The target is the Rieske domain-containing protein from a Chloroflexota bacterium; the sequence may be one domain of it.

Target sequence: MATRVAGRESAWDDRWPATFDQSLDWASGDFVEVAAVEDVEDGTLRAIEVDGQSLVLGNVDGKLYAVSGLCSHLGSKLALGSLHGPTLTCFAHLWTYDIRTGEPVWPPMARVAPGYRLRSHPVRIEGGKIWVSRRPGRRGLN

Starting antibody, heavy-chain and light-chain variable domains: VH: EVQLQQPGPVLVKPGPSVKISCKASGFTLDNSVVHWVKQSHGKSLEWIGLVDTYLDMAYYNQQFKGKATLTVDTSSSTAYMDLNSLTSEDSAVYYCTRSGDYEKFEYVWGTGTTVTVSS VL: QIVLTQSPALMAASPGEKVTITCSVSSSDKYVLIHWYQQKSETSPKPWIYGANKLQSGVPVRFSGSGSGTSYSLTISSMEAEDAATYYCQQVGHDPWTFGGGTKLEIK

The predicted pose of the binder on its target:
């Protein structure tokens, strides 16, 4: 997302590292094939691993999202949880996230602290295959 | 073998407070989330709030803020709910419940405590 | 707040009958996670179905859960006397967590 919020021009740029790399280059091998599109049905979750990182892939109305595979509360496997629309719920203590962004939805205290957001990895579909970035994207850009 | 033990029925007068215990046996309340639920006679269940002992915080349903205070003493593996300013509307069965093991879905419910606030 | 409306509030079934209990969610633009509880007289609620359609350990396979969006159900494929109880749905994920009004299921 290149468009700045009106009247808040510096907010996005100031929160990124000085060496932020906006080029997630297909040609550079930044993406890893993880599954065929038909293998991840709407409303389902799939555990995946990319470069030793535990991730969970979810299908929300035909669009695929990938976030950290371990709950930010106590490390439960999120692929064993539930997905209802974009809402990803951990089975253990019912911590809840928006899978599209990794943002905590519940409990409210998790929303105000920065350490509980799940990392979100860009996802691309090409040739009937699902490709997931080795690196997390910018907040909200999946 | 795992249990959440609550006291039996209590009869109290309007005005003061009551403190209800919820003692874990067969497990500890370290790194746990303990919820409290109210069941009024002839009515459904109402969620009161929770204590998260990993984060060391309590969180309340807005309807119960100021009415209930939730704590956990992890050294005794006992959760507590303190109800203040008692009225007849506080008469109910109160349950504690511990949510989940991080590896499988598992809820343990307390035995329930009937609170009767007499006129 | 999310209001859960259960229907019917009271019903009876003979052994062997199919039973369906419904839970309607008051808002279509909210995504909820639905749990079901069984409560028998003078006992604590027992977790029964979680995540709308997953059976708690020890729950007989004649029970199933289904639904999405604003409409959820608990189904007993063949009623047995031991299934007589009050069933509650619960939504989680939206503050405050709320319960349905219950469905009392009796055996004929």
């Amino acid at each position: 997302m290149a468009t700045r919020v009106a009247g808040r021009e510096s907010a996005w740029d100031d929160r990124w590292p000085a060496t932020f790399d906006q080029s997630l280059d297909w040609a550079s091998g930044d993406f890893v094939e993880v599954a065929a599109v038909e293998d991840v049905e709407d409303g389902t979750l799939r555990a995946i691993e990319v470069d030793g990182q535990s991730l969970v892939l979810g299908n929300v109305d035909g669009k695929l999202y990938a976030v950290s595979g371990l709950c930010s509360h106590l490390g439960s496997k999120l692929a064993l949880g539930s997905l209802h629309g974009p809402t990803l719920t951990c089975f253990a203590h019912l911590w809840t996230y928006d899978i599209r962004t990794g943002e905590p939805v519940w409990p409210p205290m998790a929303r105000v602290a920065p350490g509980y957001r799940l990392r979100s990895h860009p996802v691309r579909i090409e040739g009937g295959k699902i490709w997931v970035s080795r690196r997390p994207g910018r907040r909200g850009l999946n | 073998e795992v249990q959440l033990q609550q006291p039996g029925p209590v009869l109290v007068k309007p005005g003061p407070s009551v403190k209800i215990s919820c003692k874990a046996s067969g497990f500890t309340l370290d790194n746990s989330v303990v919820h409290w639920v109210k069941q009024s006679h002839g009515k459904s269940l109402e969620w009161i709030g929770l204590v998260d002992t990993y984060l060391d915080m309590a969180y309340y349903n807005q309807q119960f803020k100021g009415k209930a205070t939730l704590t956990v003493d992890t050294s005794s593996s006992t959760a507590y709910m303190d109800l203040n300013s008692l009225t007849s509307e506080d008469s109910a069965v109160y349950y504690c419940t511990r949510s989940g093991d991080y590896e499988k879905f598992e809820y343990v419910w307390g035995t329930g405590t009937t609170v009767t606030v007499s006129s | 707040q999310i209001v859960l409306t259960q229907s019917p509030a009271l019903m009876a079934a003979s052994p062997g009958e199919k039973v369906t209990i419904t839970c309607s969610v008051s808002s279509s633009d909210k995504y909820v996670l639905i749990h079901w509880y069984q409560q028998k007289s003078e006992t604590s609620p027992k977790p029964w179905i979680y995540g709308a359609n997953k059976l708690q350990s020890g729950v007989p396979v004649r029970f199933s859960g289904s639904g999405s969006g604003t409409s959820y159900s608990l189904t007993i494929s063949s009623m047995e006397a031991e299934d007589a109880a009050t069933y509650y749905c619960q939504q989680v994920g939206h503050d405050p967590w709320t319960f349905g009004g219950g469905t009392k299921l009796e055996i004929k």

Residues are numbered sequentially along each chain. Every structure and every verdict on binding given here is computed, not measured in a laboratory.

The first variant pairs heavy-chain Leu50Ala with light-chain Leu33Tyr, and the combination is predicted to compromise affinity for the target severely. In the baseline, heavy-chain Leu50, in CDR-H2, packs against target Trp106, while light-chain Leu33, in CDR-L1, lies against target His84 and Thr89. The model finds no reliable placement for the variant, so its new contacts cannot be described. Alanine probably offers too little surface to cover the tryptophan, but the bulkier, more polar tyrosine may share the blame. The starting antibody remains the baseline.

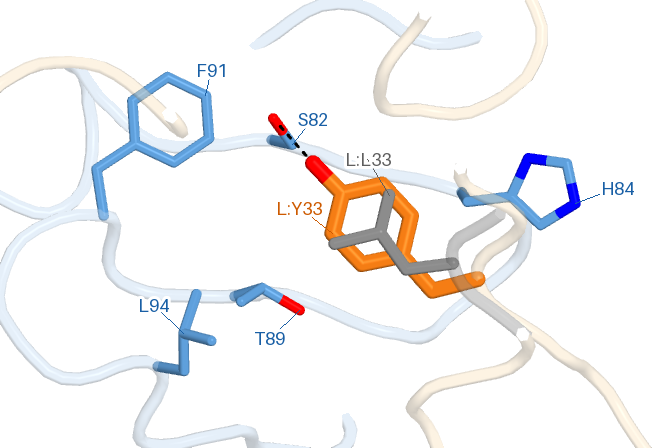
Close-up of light-chain Leu33Tyr near target Ser82, His84, Thr89, Phe91 and Leu94, with the old side chain in gray, the new one in orange and the target's residues in blue. Dashes in these pictures mark polar contacts in a single prediction; the text goes by what most predictions agree on, which may be fewer bonds.

Given heavy-chain Phe105Trp/light-chain Leu33Gln, the model would expect binding that is diminished. Heavy-chain Phe105, in CDR-H3, begins stacked on target Phe91, and light-chain Leu33 again starts against target His84 and Thr89. Neither replacement can be assigned contacts, because the predicted complex is too uncertain. Glutamine puts a polar group where leucine was greasy, which may be costly; the larger ring of tryptophan may also fit poorly. The pair does not separate these possibilities, and neither substitution is kept.

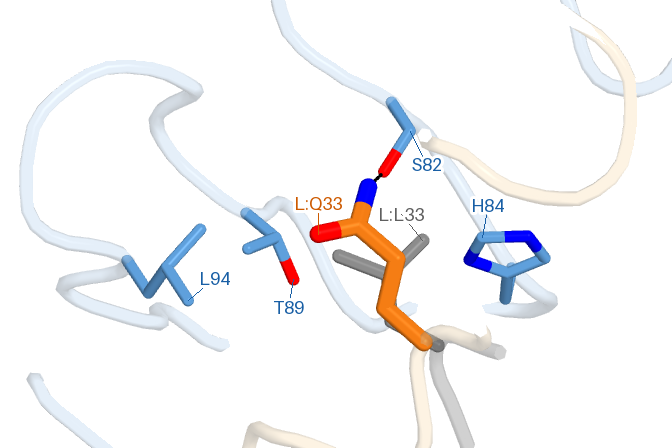
Close-up of light-chain Leu33Gln with target Ser82, His84, Thr89 and Leu94.

After heavy-chain Val33Ile/light-chain Tyr31Ser, the binder is predicted to show a large loss in affinity relative to the baseline. Heavy-chain Val33, in CDR-H1, touches target His93, and light-chain Tyr31, in CDR-L1, spreads over target Gly85 and Pro86. The variant has no dependable modelled interface to compare with these. Serine is small and has no ring, so it probably cannot cover the same surface. Isoleucine is only slightly larger than valine, yet its part in the loss cannot be excluded. Both positions revert.

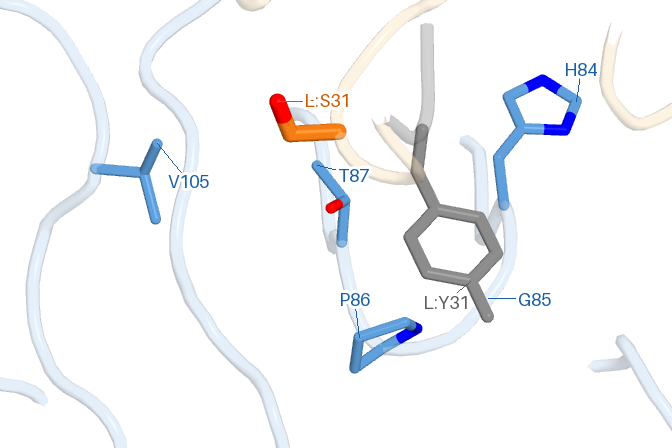
Close-up of light-chain Tyr31Ser, with the variant laid onto the earlier design's pose, beside target His84, Gly85, Pro86, Thr87 and Val105.

Against the target, the heavy-chain Tyr102Phe/light-chain Trp97Phe form is predicted to perform worse than the baseline. Heavy-chain Tyr102, in CDR-H3, originally packs on target Ser76; as phenylalanine it shifts to target Leu74. Light-chain Trp97, in CDR-L3, bridges target Leu94 and Trp106, whereas phenylalanine keeps only the Trp106 contact. The smaller ring at light-chain 97 plausibly covers less of the target, though the change at heavy-chain 102 may contribute too. The baseline is still the starting antibody.

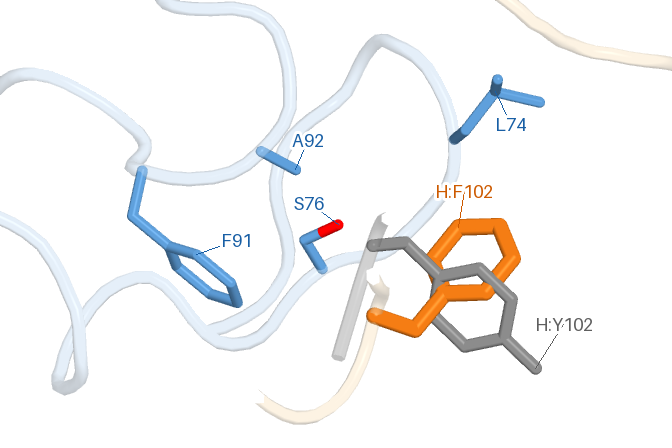
Close-up of heavy-chain Tyr102Phe with target Leu74, Ser76, Phe91 and Ala92.

The heavy-chain Leu50Ala/Tyr59Phe mutation is predicted to compromise affinity for the target heavily. Both residues belong to CDR-H2: Leu50 packs on target Trp106, and Tyr59 rests on target Pro108. No trustworthy arrangement emerges for the variant. As before, alanine removes hydrophobic bulk facing the tryptophan, a likely source of trouble. Tyr59Phe keeps the ring and drops only the hydroxyl, but without a variant that tests it alone its effect stays unknown. Neither substitution is carried forward.

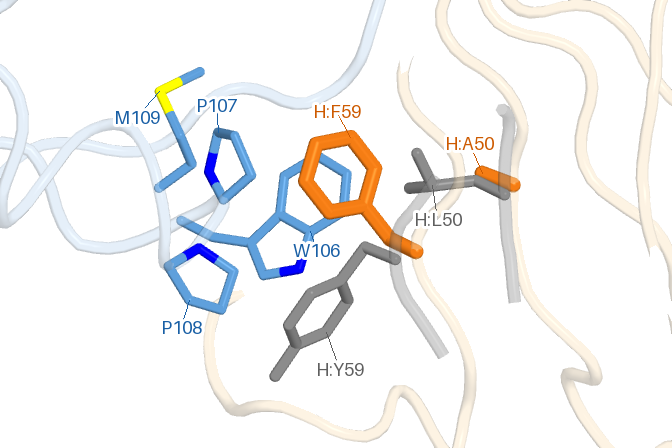
Close-up of heavy-chain Tyr59Phe and Leu50Ala with target Trp106, Pro107, Pro108 and Met109.

Given heavy-chain Tyr102Thr/Phe105Ile, the model would expect binding that is improved. Both substitutions fall in CDR-H3. Tyr102 gives up its packing on target Ser76, and Thr102 makes only marginal contact with target Ser76 and Phe91. Ile105 still packs on target Phe91, as Phe105 did. Nearby, the side chain of heavy-chain Tyr107 gains a hydrogen bond to the backbone of target Phe91, and the backbone of light-chain Val32 gains one to target His84. Smaller side chains may let the loop settle closer, but the pair does not show which matters more. Thr102 and Ile105 both enter the baseline.

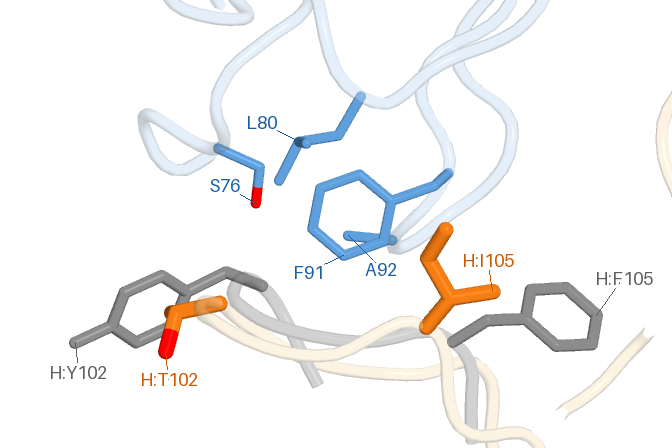
Close-up of heavy-chain Tyr102Thr and Phe105Ile with target Ser76, Leu80, Phe91 and Ala92.

After heavy-chain Val33Phe/light-chain Tyr31Leu, the binder is predicted to show a large loss in affinity relative to the new baseline. Heavy-chain Val33 still packs on target His93 there, and light-chain Tyr31 now covers target His84 as well as Gly85 and Pro86. The variant's own pose is too poorly defined to read. Leucine is hydrophobic but not aromatic, so greasiness alone may not replace the tyrosine ring. Phenylalanine, much bulkier than valine, could equally be at fault. The baseline keeps Val33 and Tyr31.

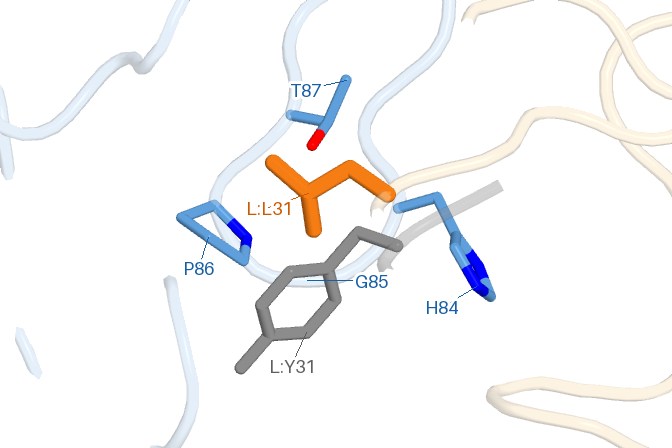
Close-up of light-chain Tyr31Leu, with the variant laid onto the earlier design's pose, beside target His84, Gly85, Pro86 and Thr87.

Against the target, the heavy-chain Gly100Glu/Lys104Gly form is predicted to perform far worse than the baseline. In CDR-H3, Gly100 forms backbone hydrogen bonds with target Ala92 and His93, while Lys104 only grazes target Phe91. With the substitutions in place, the model gives no pose worth interpreting. Glutamate brings a charged side chain to a spot that had none, which may disturb this close backbone pairing; the lost lysine is a less obvious cause but remains untested alone. Gly100 and Lys104 stay.

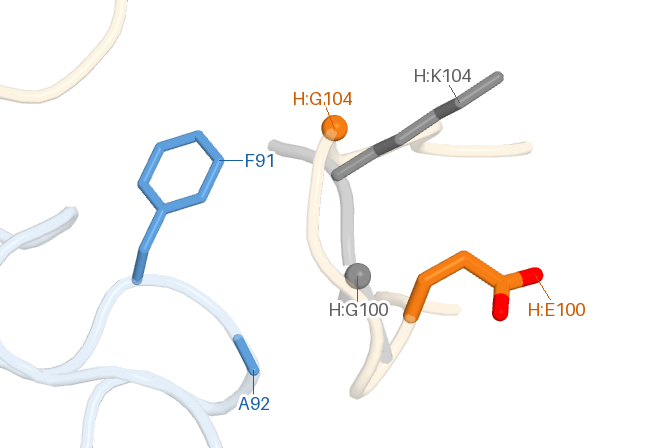
Close-up of heavy-chain Gly100Glu and Lys104Gly with target Phe91 and Ala92.

The heavy-chain Asp52Gly/light-chain Gly93Ser mutation is predicted to compromise affinity for the target by a wide margin. Heavy-chain Asp52, in CDR-H2, hydrogen-bonds to target His73. Light-chain Gly93, in CDR-L3, has no lasting contact with the target. The variant's interface cannot be resolved with any assurance. Glycine has no side chain with which to replace the acid's hydrogen bond, which makes Asp52Gly the likelier culprit, though not a proven one. The baseline is unchanged.

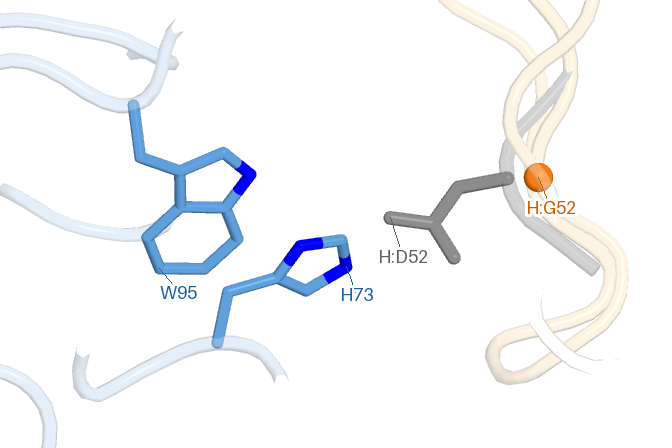
Close-up of heavy-chain Asp52Gly, with the variant laid onto the earlier design's pose, beside target His73 and Trp95.

Given heavy-chain Leu55Ile/Thr102Asp, the model would expect binding that is essentially unaltered. Leu55, in CDR-H2, packs on target Trp95 and Met109; Ile55 keeps both and adds target Tyr116. Asp102 has no stable contact, where Thr102 had only a marginal one. Elsewhere, heavy-chain Met57 reaches target Pro107, heavy-chain Tyr59 reaches target Trp106, and light-chain Tyr31 hydrogen-bonds to target Ser82. In exchange, light-chain Tyr31 leaves target Gly85, and the hydrogen bonds of heavy-chain Gly100 to target Ala92 and of heavy-chain Tyr107 to target Phe91 disappear. These gains and losses may roughly cancel. Leu55 and Thr102 are retained.

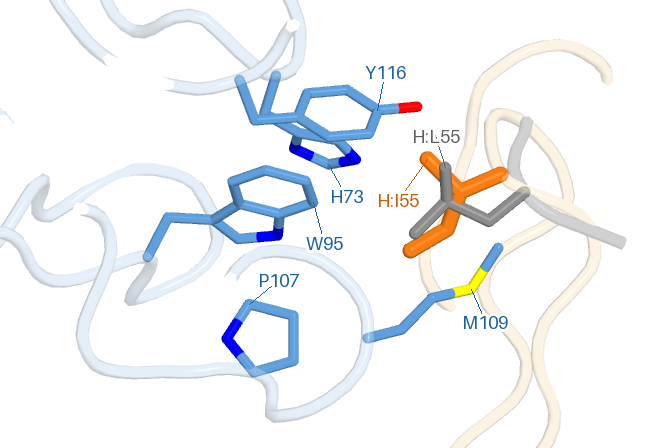
Close-up of heavy-chain Leu55Ile, with the old binder laid onto the new pose, beside target His73, Trp95, Pro107, Met109 and Tyr116.

After heavy-chain Leu55Gly/Thr102Val, the binder is predicted to show a large loss in affinity relative to the baseline. The starting contacts are the same: Leu55 against target Trp95 and Met109, Thr102 lightly touching target Ser76 and Phe91. The model cannot place the variant convincingly. Glycine removes the whole hydrophobic side chain at position 55, the more probable cause, given how little Thr102 touches; still, valine's contribution is not isolated. Neither substitution is adopted.

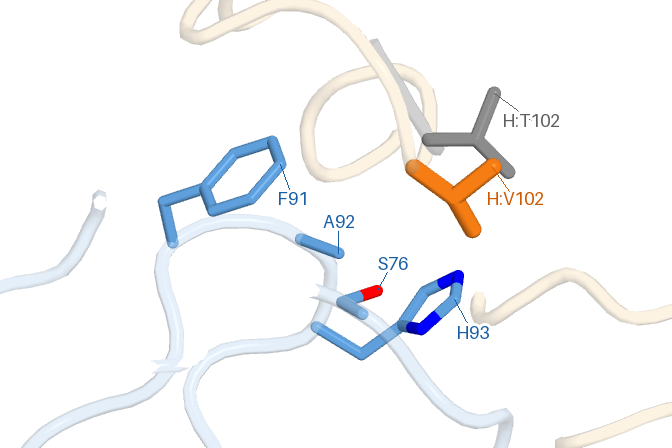
Close-up of heavy-chain Thr102Val with target Ser76, Phe91, Ala92 and His93.

Against the target, the light-chain Tyr31Trp/Leu33Pro form is predicted to perform better than the baseline. Trp31 keeps the packing of Tyr31 on target His84, Gly85 and Pro86, and its backbone gains a hydrogen bond to target Thr87. Pro33 retains only target Thr89 from a set that included Ser82 and His84. The backbone of light-chain Gly51 gains a hydrogen bond to target His84 as that of Val32 loses one, and light-chain Asp95 now packs on target Pro108. Tryptophan's broad aromatic surface plausibly suits this patch, but proline's share is unresolved. Both substitutions join the baseline.

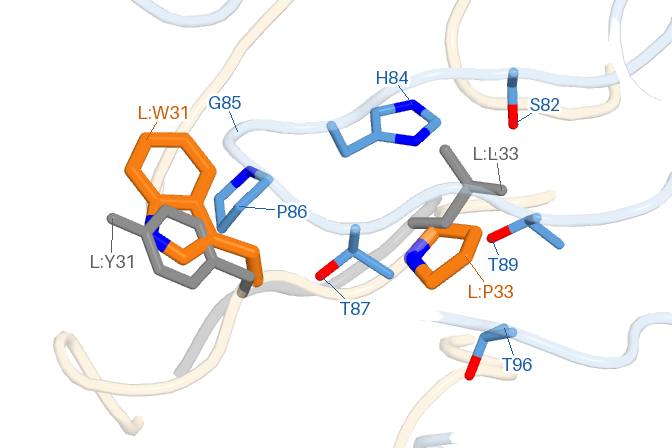
Close-up of light-chain Tyr31Trp and Leu33Pro with target Ser82, His84, Gly85, Pro86, Thr87, Thr89 and Thr96.

The light-chain Ala52Val mutation is predicted to boost affinity for the target. This CDR-L2 residue barely meets target His84 as alanine, but packs on it as valine. Light-chain Tyr72, in the framework, also packs on target His84 and hydrogen-bonds to it, and the backbone of heavy-chain Asn31 gains a hydrogen bond to target His93. Some contacts are given up: light-chain Pro33 with target Thr89, Gly51 with His84, and Val92 with Leu94. As the only substitution, Ala52Val earns the credit, probably because the larger hydrophobic side chain fills space beside the histidine. Val52 is carried forward.

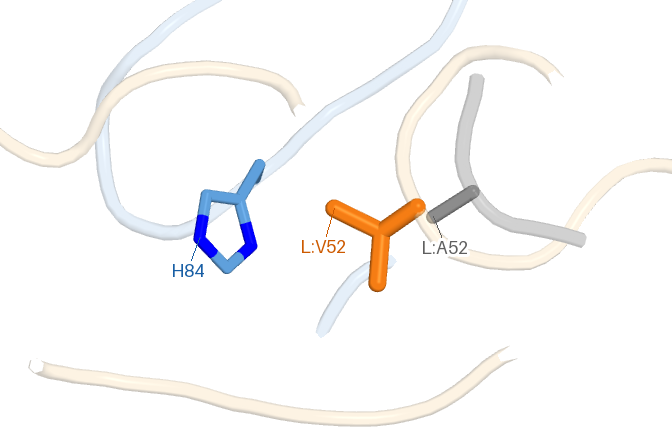
Close-up of light-chain Ala52Val with target His84.

Given heavy-chain Tyr54His, the model would expect binding that is about unaltered. Tyr54, in CDR-H2, packs on target His73 and Leu74, while His54 holds only Leu74. Heavy-chain Leu55 also loses its packing on target His73. The contacts alone do not explain why these losses carry no visible cost. The baseline keeps Tyr54.

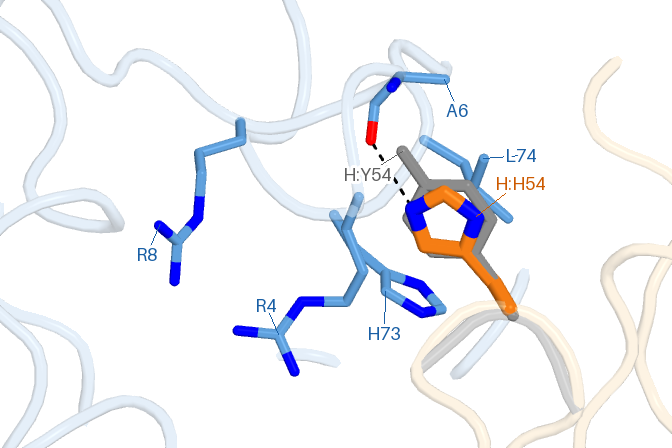
Close-up of heavy-chain Tyr54His with target Arg4, Ala6, Arg8, His73 and Leu74.

After heavy-chain Tyr54Phe, the binder is predicted to show approximate parity in affinity with the baseline. Phe54 packs on target His73 and Leu74 just as Tyr54 does, although heavy-chain Tyr59 loses its contact with target Met109. The two side chains differ only by a hydroxyl, which therefore seems to matter little here. Tyr54 stays in place.

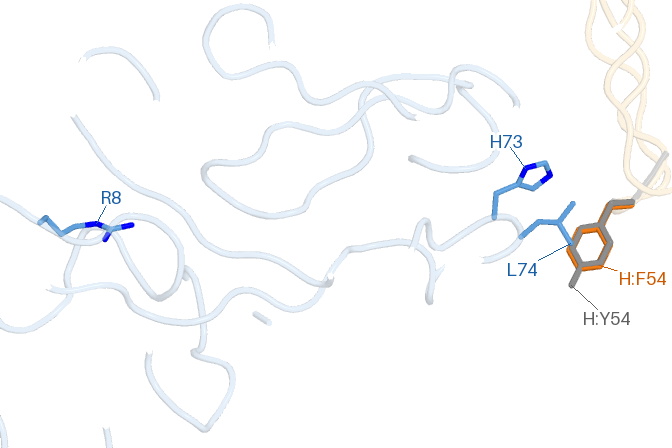
Close-up of heavy-chain Tyr54Phe with target Arg8, His73 and Leu74.

The best design overall is thus the baseline carrying heavy-chain Tyr102Thr/Phe105Ile and light-chain Tyr31Trp/Leu33Pro/Ala52Val. It is predicted to bind far better than the starting antibody, through an interface modelled with confidence.

Best design, heavy-chain and light-chain variable domains: VH: EVQLQQPGPVLVKPGPSVKISCKASGFTLDNSVVHWVKQSHGKSLEWIGLVDTYLDMAYYNQQFKGKATLTVDTSSSTAYMDLNSLTSEDSAVYYCTRSGDTEKIEYVWGTGTTVTVSS VL: QIVLTQSPALMAASPGEKVTITCSVSSSDKWVPIHWYQQKSETSPKPWIYGVNKLQSGVPVRFSGSGSGTSYSLTISSMEAEDAATYYCQQVGHDPWTFGGGTKLEIK

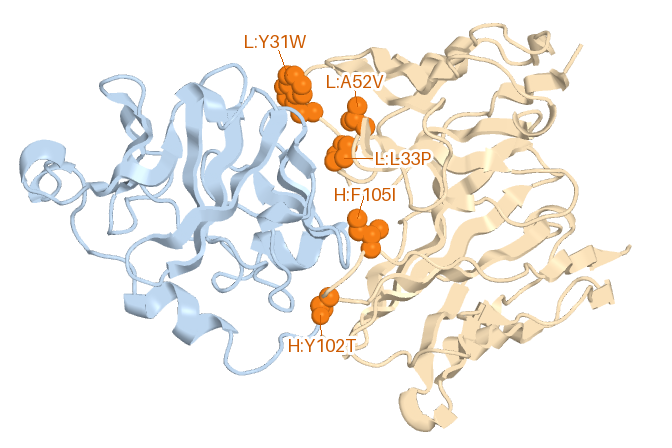
The whole final complex, with the target in pale blue, the binder in pale orange and the side chains that differ from the start as orange spheres.

For this target, the predictions favor a binder that covers its hydrophobic and aromatic surface while keeping a few well-placed polar contacts. On the heavy chain, positions 50 and 55 appear to need hydrophobic bulk for target Trp106 and Trp95; isoleucine is tolerated at 55, but alanine at 50 and glycine at 55 accompany large predicted losses. Position 52 probably wants its acid for target His73, and position 54 accepts tyrosine, phenylalanine or histidine. In CDR-H3, a compact hydrophobic residue at 105 suits target Phe91, position 102 needs no large ring, and Gly100 is best left alone.

On the light chain, position 31 favors a broad aromatic side chain over target His84, Gly85 and Pro86, with serine and leucine both faring badly in paired tests. Valine at 52 is the clearest single gain, packing on target His84. Position 33 accepts proline in the best design, while tyrosine and glutamine appear only in weaker pairs. Trp97 is worth keeping for its reach across target Leu94 and Trp106. What to avoid, on these predictions, is stripping bulk from the hydrophobic contacts, removing the acid at heavy-chain 52, or placing a charge at heavy-chain 100. Where substitutions were tested only together, these preferences remain provisional.